Reshaping an antibody against a gammaproteobacterial orphan protein

A tyrosine on one strand of the target, an orphan protein from Gammaproteobacteria, lay where two loops of an antibody Fv met. The rest of the site spanned strands, helices and loops. The structures and binding effects described here were computed and would need confirming by experiment.

Target sequence: MTNENKVIYSMTWFQPEEWQKLKETVDDPTSLDDSYENWKKGAEQAIRDFREKGQTVQKISVKIDKLLAWCNTQGLKPDAKARAQYAAYLAQQKASK

Starting antibody: VH: QVQLVQSGAEVKKPGSSVKVSCKASGGSFSFNAFSWVRQAPGQGLEWMGWIIPLFGTTNYAQKFQGRVIITADESSNTAYMELNSLKSEDTAVYYCAKGKLKLLKYDIVDPEQPLDIWGQGTMVTVSS VL: DIVLTQTPLSLPVSLGDQASISCRSSQSLLHSNGENYLHWYLQKPGQSPKLLIYKASNRASGVPDRFSGSGSGTDFTLKISRVEAEDLGVYFCSQSLNVDLITFGAGTKLELK

The predicted pose of the binder on its target:
């Protein structure tokens, strides 16, 4: 039992108003669900599956304009890997203590 | 190709500390879990803990809790392991090893991957 | 804690022999995703460990097909169909199901008779 060392995983979370811009501007649009509702349902199930294994996933709200700007400064295309990096970066900034 | 290059051998007195470095080259630094594993002479492998630079988080084996500090410096692509209050029983080769994080659907990052790349090892000798 | 028990601890062989090494886990290593988080490493004399088999049965890149892994849950086996001189060394099983505590078996030394 190592529950004192819980690793908090982060995931990119999108608000509904970001969905259309996400689909239009990311490098990997075909990897995304066709609708926000389908994406949200699948994402919430994935979080539940992690919780059933004792793992905590933190939702990190991502604004597409800020994601694109950050990717540009890093020389990255805005694909799934870059989105995960950005969400983790934001999470670390908020957790700095 | 990803390589892990560790700092050189060290001789230490009991009660002192040692800090071993592990420089990664040839790949994404932040999308790995970096473990430290030691091997006393003629003995097996003992996991000490890991760091995941992407999340900025560490886990330590209970045996080393309170004596080991694992850190990472993304600007230099280097992981560090510091072991304090050294005893003769801490004489061992110290390895850094890494496993890739797996990117899952919904941009979730899974750290449950095997240790696919190992450093060359750093001999630490603790003698009175 | 997940304890891994390897047998035998020493396995003397002649070149060309078949070899079989067992790893038993105190807890199931079968994840809900259907995969077993049991891995095999080979440490040749004077070298760092190298990944040989991951997730019970998958050969790592560059590993010859004379190596095979099998098993599920708590009982796992590594087999070498024809031992070559370069296969000599210590074989370790390891689990990564509990990401908070990676553990290793005690090792099996494959050595010439």
């Amino acid at each position: 039992m190592t529950n004192e060392n819980k690793v908090i995983y982060s995931m990119t979370w999108f608000q509904p108003e970001e969905w259309q811009k996400l689909k239009e501007t990311v490098d990997d649009p075909t990897s995304l669900d066709d609708s926000y509702e389908n994406w949200k349902k699948g994402a919430e199930q994935a979080i539940r599956d992690f919780r059933e294994k004792g793992q905590t996933v933190q939702k990190i709200s991502v604004k597409i304009d800020k994601l694109l700007a950050w990717c540009n400064t890093q020389g990255l295309k805005p694909d799934a890997k870059a989105r995960a990096q950005y969400a983790a970066y934001l999470a670390q900034q908020k957790a700095s203590k | 190709q990803v390589q892990l290059v560790q700092s050189g051998a060290e001789v230490k007195k009991p009660g002192s500390s040692v800090k071993v470095s592990c420089k990664a080259s040839g790949g994404s630094f932040s999308f790995n879990a970096f473990s430290w594993v030691r091997q006393a002479p003629g003995q097996g492998l003992e996991w000490m803990g890991w760091i995941i630079p992407l999340f900025g988080t560490t886990n330590y084996a209970q045996k080393f809790q309170g004596r080991v500090i694992i850190t990472a410096d993304e600007s230099s692509n280097t992981a560090y392991m510091e072991l304090n209050s050294l005893k003769s029983e801490d004489t061992a080769v110290y390895y850094c090893a890494k496993g890739k994080l797996k990117l899952l659907k919904y941009d979730i990052v899974d750290p449950e991957q095997p240790l696919d790349i190992w450093g060359q090892g750093t001999m630490v000798t603790v003698s009175s | 804690d997940i304890v891994l028990t390897q047998t035998p601890l020493s396995l003397p062989v002649s070149l060309g022999d078949q070899a079989s090494i067992s790893c038993r886990s105190s807890q199931s290593l079968l994840h809900s995703n259907g995969e077993n988080y049991l891995h095999w490493y080979l440490q040749k004399p004077g070298q760092s460990p190298k990944l040989l088999i991951y997730k019970a049965s998958n050969r790592a890149s560059g590993v010859p097909d004379r190596f095979s892994g099998s098993g599920s849950g708590t009982d796992f086996t590594l087999k070498i169909s024809r031992v070559e001189a370069e296969d000599l060394g210590v074989y370790f099983c390891s689990q990564s199901l509990n990401v908070d505590l990676i553990t290793f078996g005690a090792g099996t030394k494959l050595e010439l008779k």

Antibody residues are marked HC (heavy chain) or LC (light chain), and unmarked residues are the target's. Numbering is sequential along each chain. Initially, CDR-H1 lay against Lys81 and Gln85, CDR-H2 covered Val7, Tyr9 and Ala88, and CDR-H3 reached from Tyr9 to Trp39, Phe50 and Arg83. Each design was made from the best so far, called the parent.

In design 1, the predicted effect of HC Ser30→Ile + HC Thr58→Pro on binding was an improvement. In CDR-H1, isoleucine rested against Gln85, which serine had only grazed. The CDR-H2 proline merely skirted Asn5, Lys6 and Val7, but nearby HC Ile52 gained Tyr9, and HC Phe55 gained Val7 and Ser10. Added nonpolar surface or a stiffer loop may have helped. Both swaps were kept.

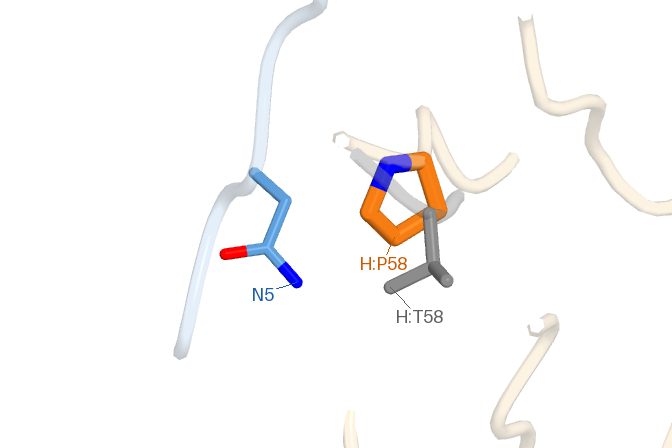
HC Thr58→Pro beside Asn5, with the old side chain gray, the new one orange and the target blue. The close-ups each come from a single predicted structure, whose polar contacts are dashed; some don't hold up in repeat predictions, and the text doesn't count them.

Design 2, HC Ile52→Val + HC Tyr106→Leu, was predicted to bind far less strongly than the parent and was dropped. HC Ile52 had covered Val7 and Tyr9, while HC Tyr106 in CDR-H3 had hydrogen-bonded to Asp33 and lain across Trp39, Gly42 and Ala43. The variant could not be placed reliably. Small helix residues leave room for a flat ring, which leucine may have replaced poorly.

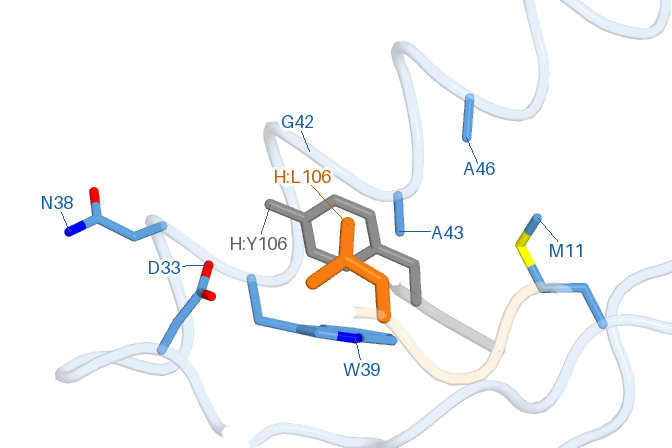
HC Tyr106→Leu near target Asp33, Trp39, Gly42 and Ala43.

The prediction placed design 3, HC Phe55→Leu + HC Ile108→Leu, above the parent, and both swaps were carried forward. In CDR-H2, HC Leu55 kept Tyr9 but gave up Val7, Ser10 and Ala88. In CDR-H3, HC Leu108 kept Met11 and Phe50 but left Ala46. The benefit may have been indirect: HC Leu104 now met Phe50, HC Tyr106 reached Ala46, and HC Asp107 hydrogen-bonded to Thr12.

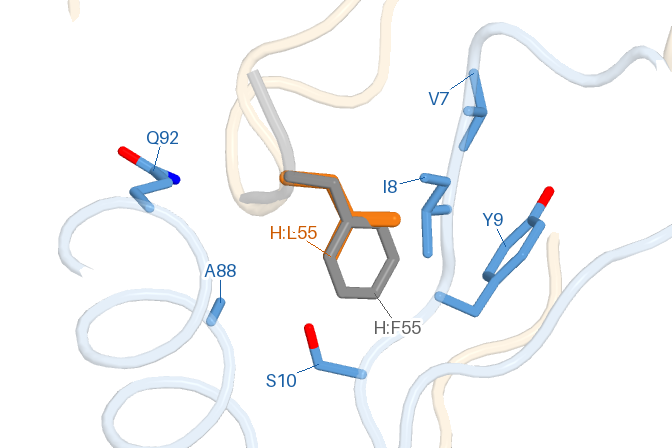
HC Phe55→Leu near target Val7, Tyr9, Ser10 and Ala88.

When introduced in design 4, HC Asp107→Ile + HC Pro111→Gln greatly impaired predicted binding, so the parent stayed. The aspartate had formed a salt bridge with Arg83 and a hydrogen bond with Thr12, neither of which isoleucine can make. The proline, also in CDR-H3, had leaned on Tyr9. No dependable complex emerged, and either swap could have been responsible.

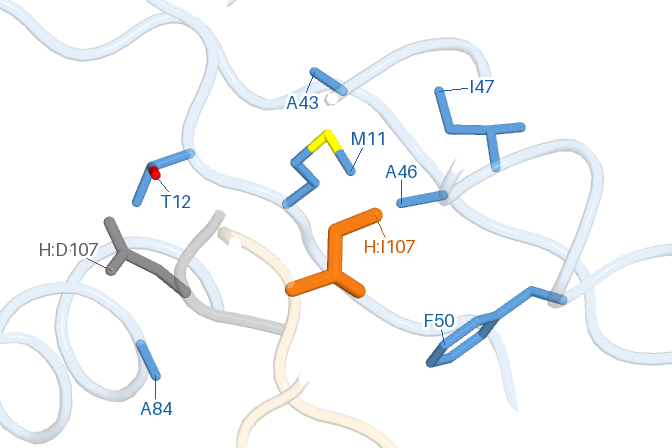
HC Asp107→Ile, overlaid on the parent's pose, near target Met11, Thr12 and Ala84.

Set against the parent, design 5, HC Phe31→Leu + HC Val109→Gly, was computed to bind far more weakly and was discarded. The CDR-H1 phenylalanine had rested on Lys81, while the CDR-H3 valine had only brushed Tyr9 and Phe50. The new contacts were too uncertain to read. Leucine may have covered less of the lysine, or glycine may have loosened the loop.

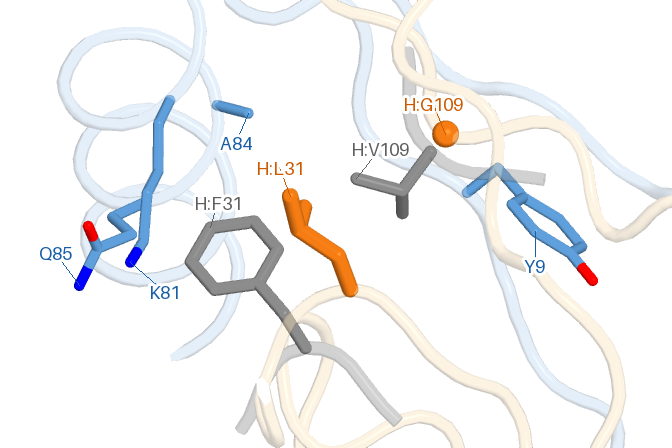
HC Val109→Gly + HC Phe31→Leu near target Tyr9, Lys81 and Gln85.

For design 6, HC Tyr106→Thr + HC Asp107→Pro + HC Leu108→Val + LC Leu97→Ile, predicted binding strength seemed far lower than for the parent, which stayed. No trustworthy arrangement was found. LC Leu97 had made no lasting contact, so the likelier cause lay in CDR-H3, which lost its ring against Trp39, its charge opposite Arg83 and some bulk beside Met11 at once.

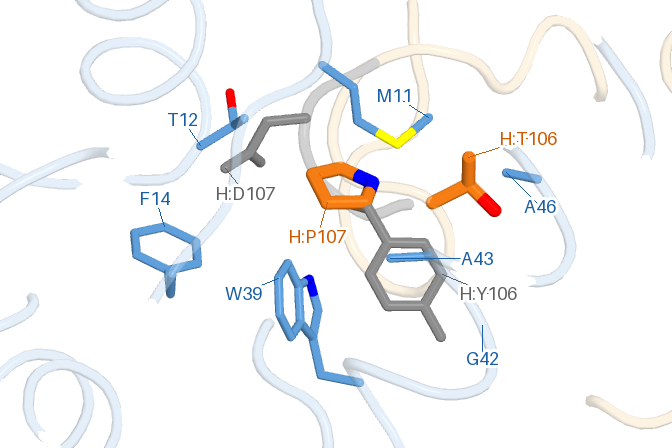
HC Asp107→Pro + HC Tyr106→Thr near target Met11, Thr12 and Trp39.

In design 7, the computed effect of HC Leu108→Ser + LC Leu97→His was a reduction in binding, and neither swap was kept. Serine still met Met11 and Phe50, but a small polar group probably suited that greasy pair less well. HC Tyr106 lost Ala46, and HC Asp107 lost its bond to Thr12 while gaining Ala80. The CDR-L3 histidine only grazed Lys53.

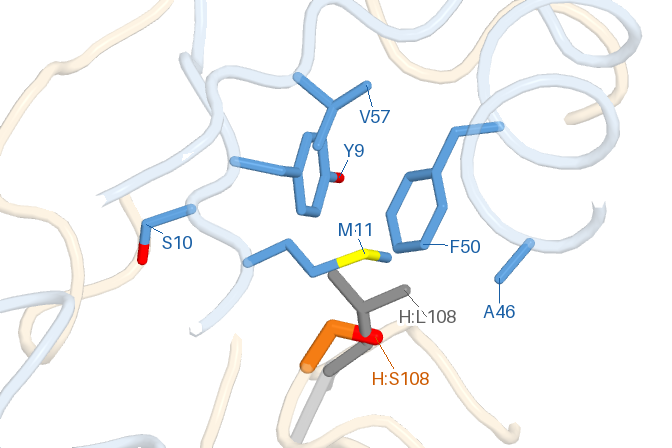
HC Leu108→Ser near target Met11, Ala46 and Phe50.

Design 8, HC Gly56→Glu + HC Asn59→Tyr + HC Leu108→Val + LC Val99→Tyr, was predicted to bind much less strongly than the parent and was set aside. In CDR-H2, glutamate pressed closer to Gln92, and tyrosine added hydrogen bonds to the backbone of Lys6, Val7 and Ile8. HC Val108 touched Tyr9 as well as Met11 and Phe50, while LC Tyr99 in CDR-L3 held Gln55 more loosely than valine had. These mostly richer contacts did not explain the drop.

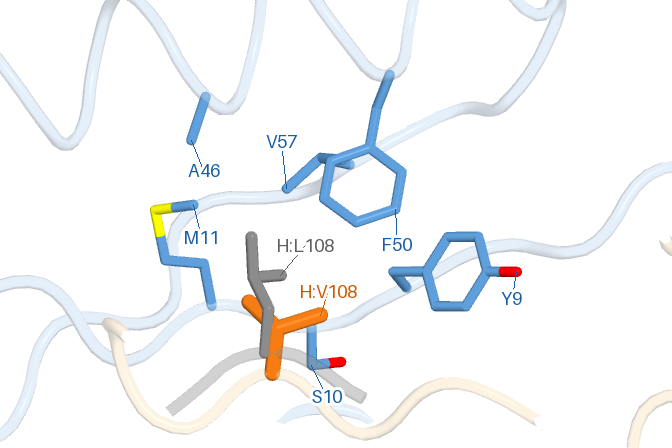
HC Leu108→Val near target Tyr9, Met11 and Phe50.

Modelling placed design 9, HC Ile52→Tyr + HC Leu55→Phe + HC Tyr106→Phe + LC Asp100→Pro, far below the parent, which was retained. HC Tyr52 settled on Tyr9, HC Phe55 added Ser10, Ala88 and a backbone hydrogen bond to Gln92, and HC Phe106 preserved the tyrosine's helix contacts. LC position 100 stayed marginal. HC Lys105 lost a salt bridge to Asp33, but the contacts gave no clear reason for so large a fall.

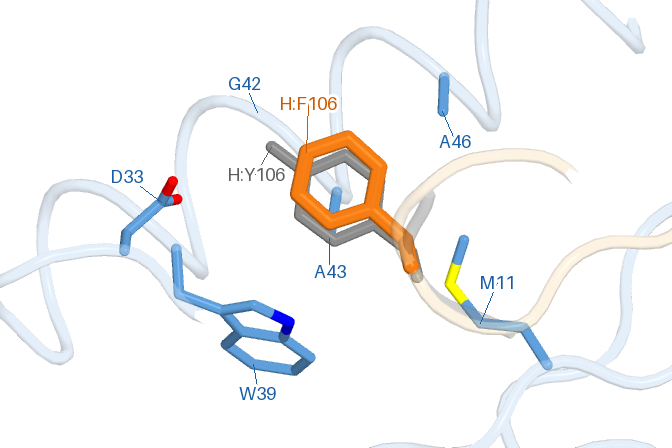
HC Tyr106→Phe near target Asp33, Trp39, Gly42 and Ala46.

Introduced together in design 10, HC Ile52→Leu + HC Leu55→Tyr + HC Glu112→Ser + LC Val99→Ile improved predicted binding, giving a new parent. HC Leu52 firmed up a faint contact with Val7. HC Tyr55 kept Tyr9, added Val7 and Ala88, and hydrogen-bonded to the backbone of Ser10. HC position 112 stayed clear of the target, and LC Ile99 kept Gln55. A ring with a polar tip plausibly suited this strand, though no swap was tested alone.

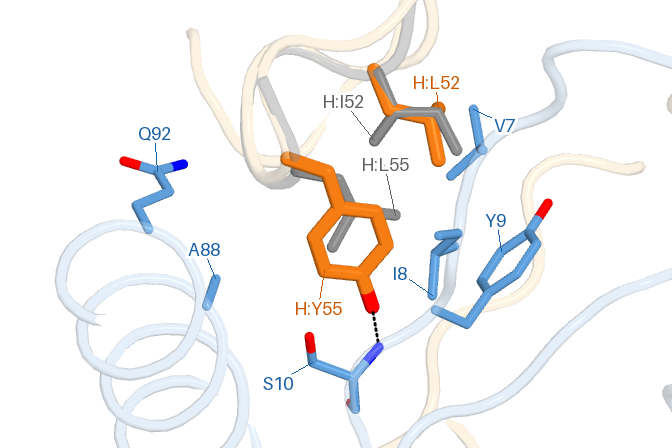
HC Leu55→Tyr + HC Ile52→Leu near target Val7, Tyr9, Ser10 and Ala88.

Against this parent, design 11, HC Leu52→Ile + HC Tyr55→Phe + HC Leu108→Ile + LC Asp100→Pro, was expected to bind far more weakly and was dropped. HC Ile52 let go of Val7, and HC Phe55, lacking the hydroxyl, lost the Ser10 bond and its close packing. LC Pro100 gave up a salt bridge to Lys6. HC Ile108 gained Tyr9, but HC Val109 lost it, and LC His31 lost its hydrogen bond to Lys53. Several losses probably added up.

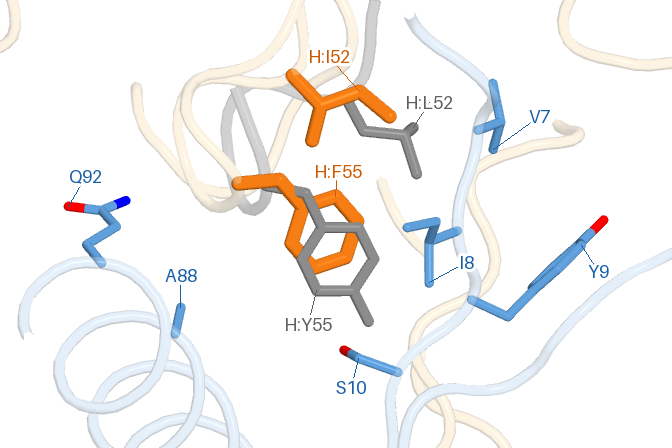
HC Tyr55→Phe + HC Leu52→Ile near target Val7, Tyr9 and Ser10.

For design 12, HC Ser28→Glu + HC Leu52→Trp + HC Tyr106→Ile + LC His31→Ser, modelled binding appeared much weaker, and the parent stood. Its position on the target was unresolved. Tryptophan may have crowded Val7, isoleucine may have fitted the Trp39 helix poorly, and serine in CDR-L1 may have fallen short of Lys53. HC Ser28 had only skimmed Lys81.

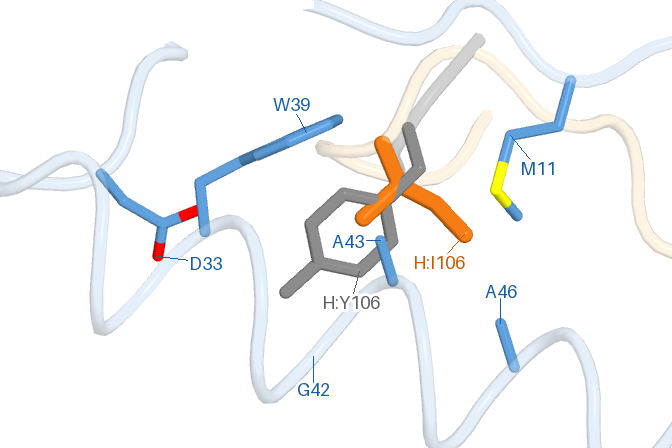
HC Tyr106→Ile near target Met11, Trp39, Ala43 and Ala46.

In design 13, the predicted effect of HC Ser112→Gln + LC Asn98→Asp was roughly neutral, leaving the parent in place. Neither position, in CDR-H3 and CDR-L3 respectively, held a steady contact before or after, which probably explained the tolerance.

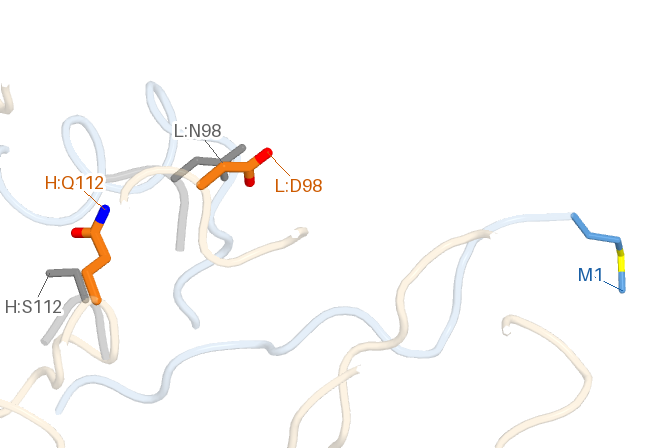
HC Ser112→Gln + LC Asn98→Asp, shown with target Met1.

Design 14, HC Lys105→Pro + LC Asn98→Asp, was computed to bind about as strongly as the parent and was not adopted. Proline removed the CDR-H3 salt bridge to Asp33, HC Tyr106 slipped off Ala46, and LC Asp98 stayed out of contact. The bridge apparently contributed little, as often happens when water competes for both charges.

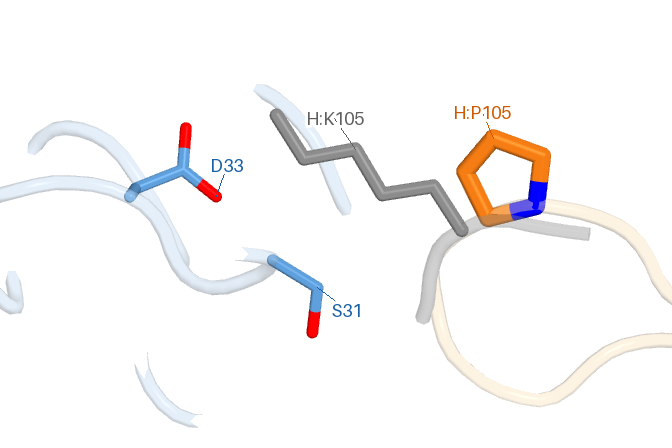
HC Lys105→Pro near target Ser31 and Asp33.

The prediction put design 15, HC Ser28→Asp + HC Lys105→Pro, about level with the parent, which again stayed. The CDR-H1 aspartate turned a glancing contact with Lys81 into a salt bridge, while the bridge to Asp33 vanished. Since the proline had also been tolerated in design 14, neither pairing seemed worth much.

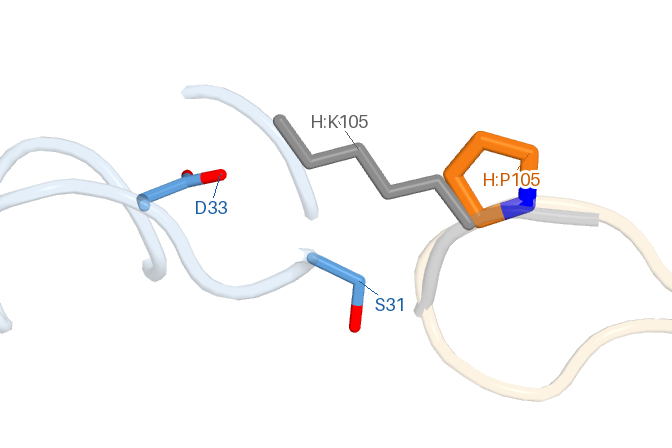
HC Lys105→Pro beside target Ser31 and Asp33.

Design 10 was the best overall, with predicted binding far better than the starting antibody's. It carried HC Ser30→Ile + HC Ile52→Leu + HC Phe55→Tyr + HC Thr58→Pro + HC Ile108→Leu + HC Glu112→Ser + LC Val99→Ile, and its interface was modelled with confidence.

Final antibody: VH: QVQLVQSGAEVKKPGSSVKVSCKASGGSFIFNAFSWVRQAPGQGLEWMGWILPLYGTPNYAQKFQGRVIITADESSNTAYMELNSLKSEDTAVYYCAKGKLKLLKYDLVDPSQPLDIWGQGTMVTVSS VL: DIVLTQTPLSLPVSLGDQASISCRSSQSLLHSNGENYLHWYLQKPGQSPKLLIYKASNRASGVPDRFSGSGSGTDFTLKISRVEAEDLGVYFCSQSLNIDLITFGAGTKLELK

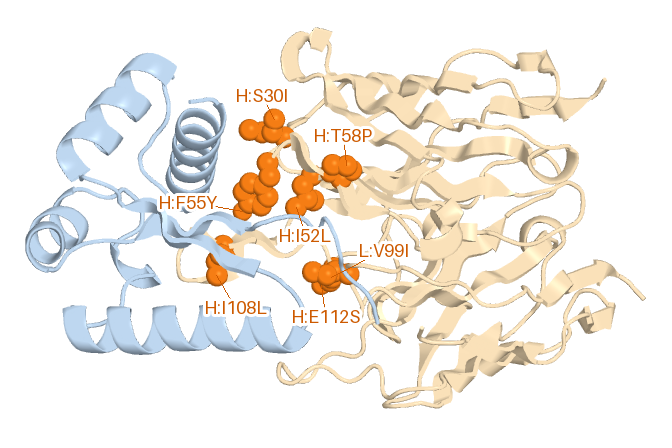
The whole final complex, with the target pale blue, the antibody pale orange and side chains that differ from the start as orange spheres.

For this target, the predictions favored a CDR-H3 core of three side chains: tyrosine at HC 106 across the Trp39 helix, aspartate at HC 107 pairing with Arg83 and Thr12, and leucine at HC 108 against Met11 and Phe50. In CDR-H2, they favored leucine at HC 52 on Val7 and tyrosine at HC 55, covering Tyr9 and bonding to the Ser10 backbone. Nonpolar HC Ile30 and HC Phe31 covered the Lys81 and Gln85 patch, while polar LC His31 and LC Asp100 met Lys53 and Lys6.

Because swaps came in groups, these preferences remained inferences. The predictions tolerated the changes tried at HC 105, HC 112 and LC 98, and extra contacts alone guaranteed nothing. They disfavored designs that replaced HC Tyr106 or HC Asp107, shrank HC Leu108, or put a bulky aromatic at HC 52.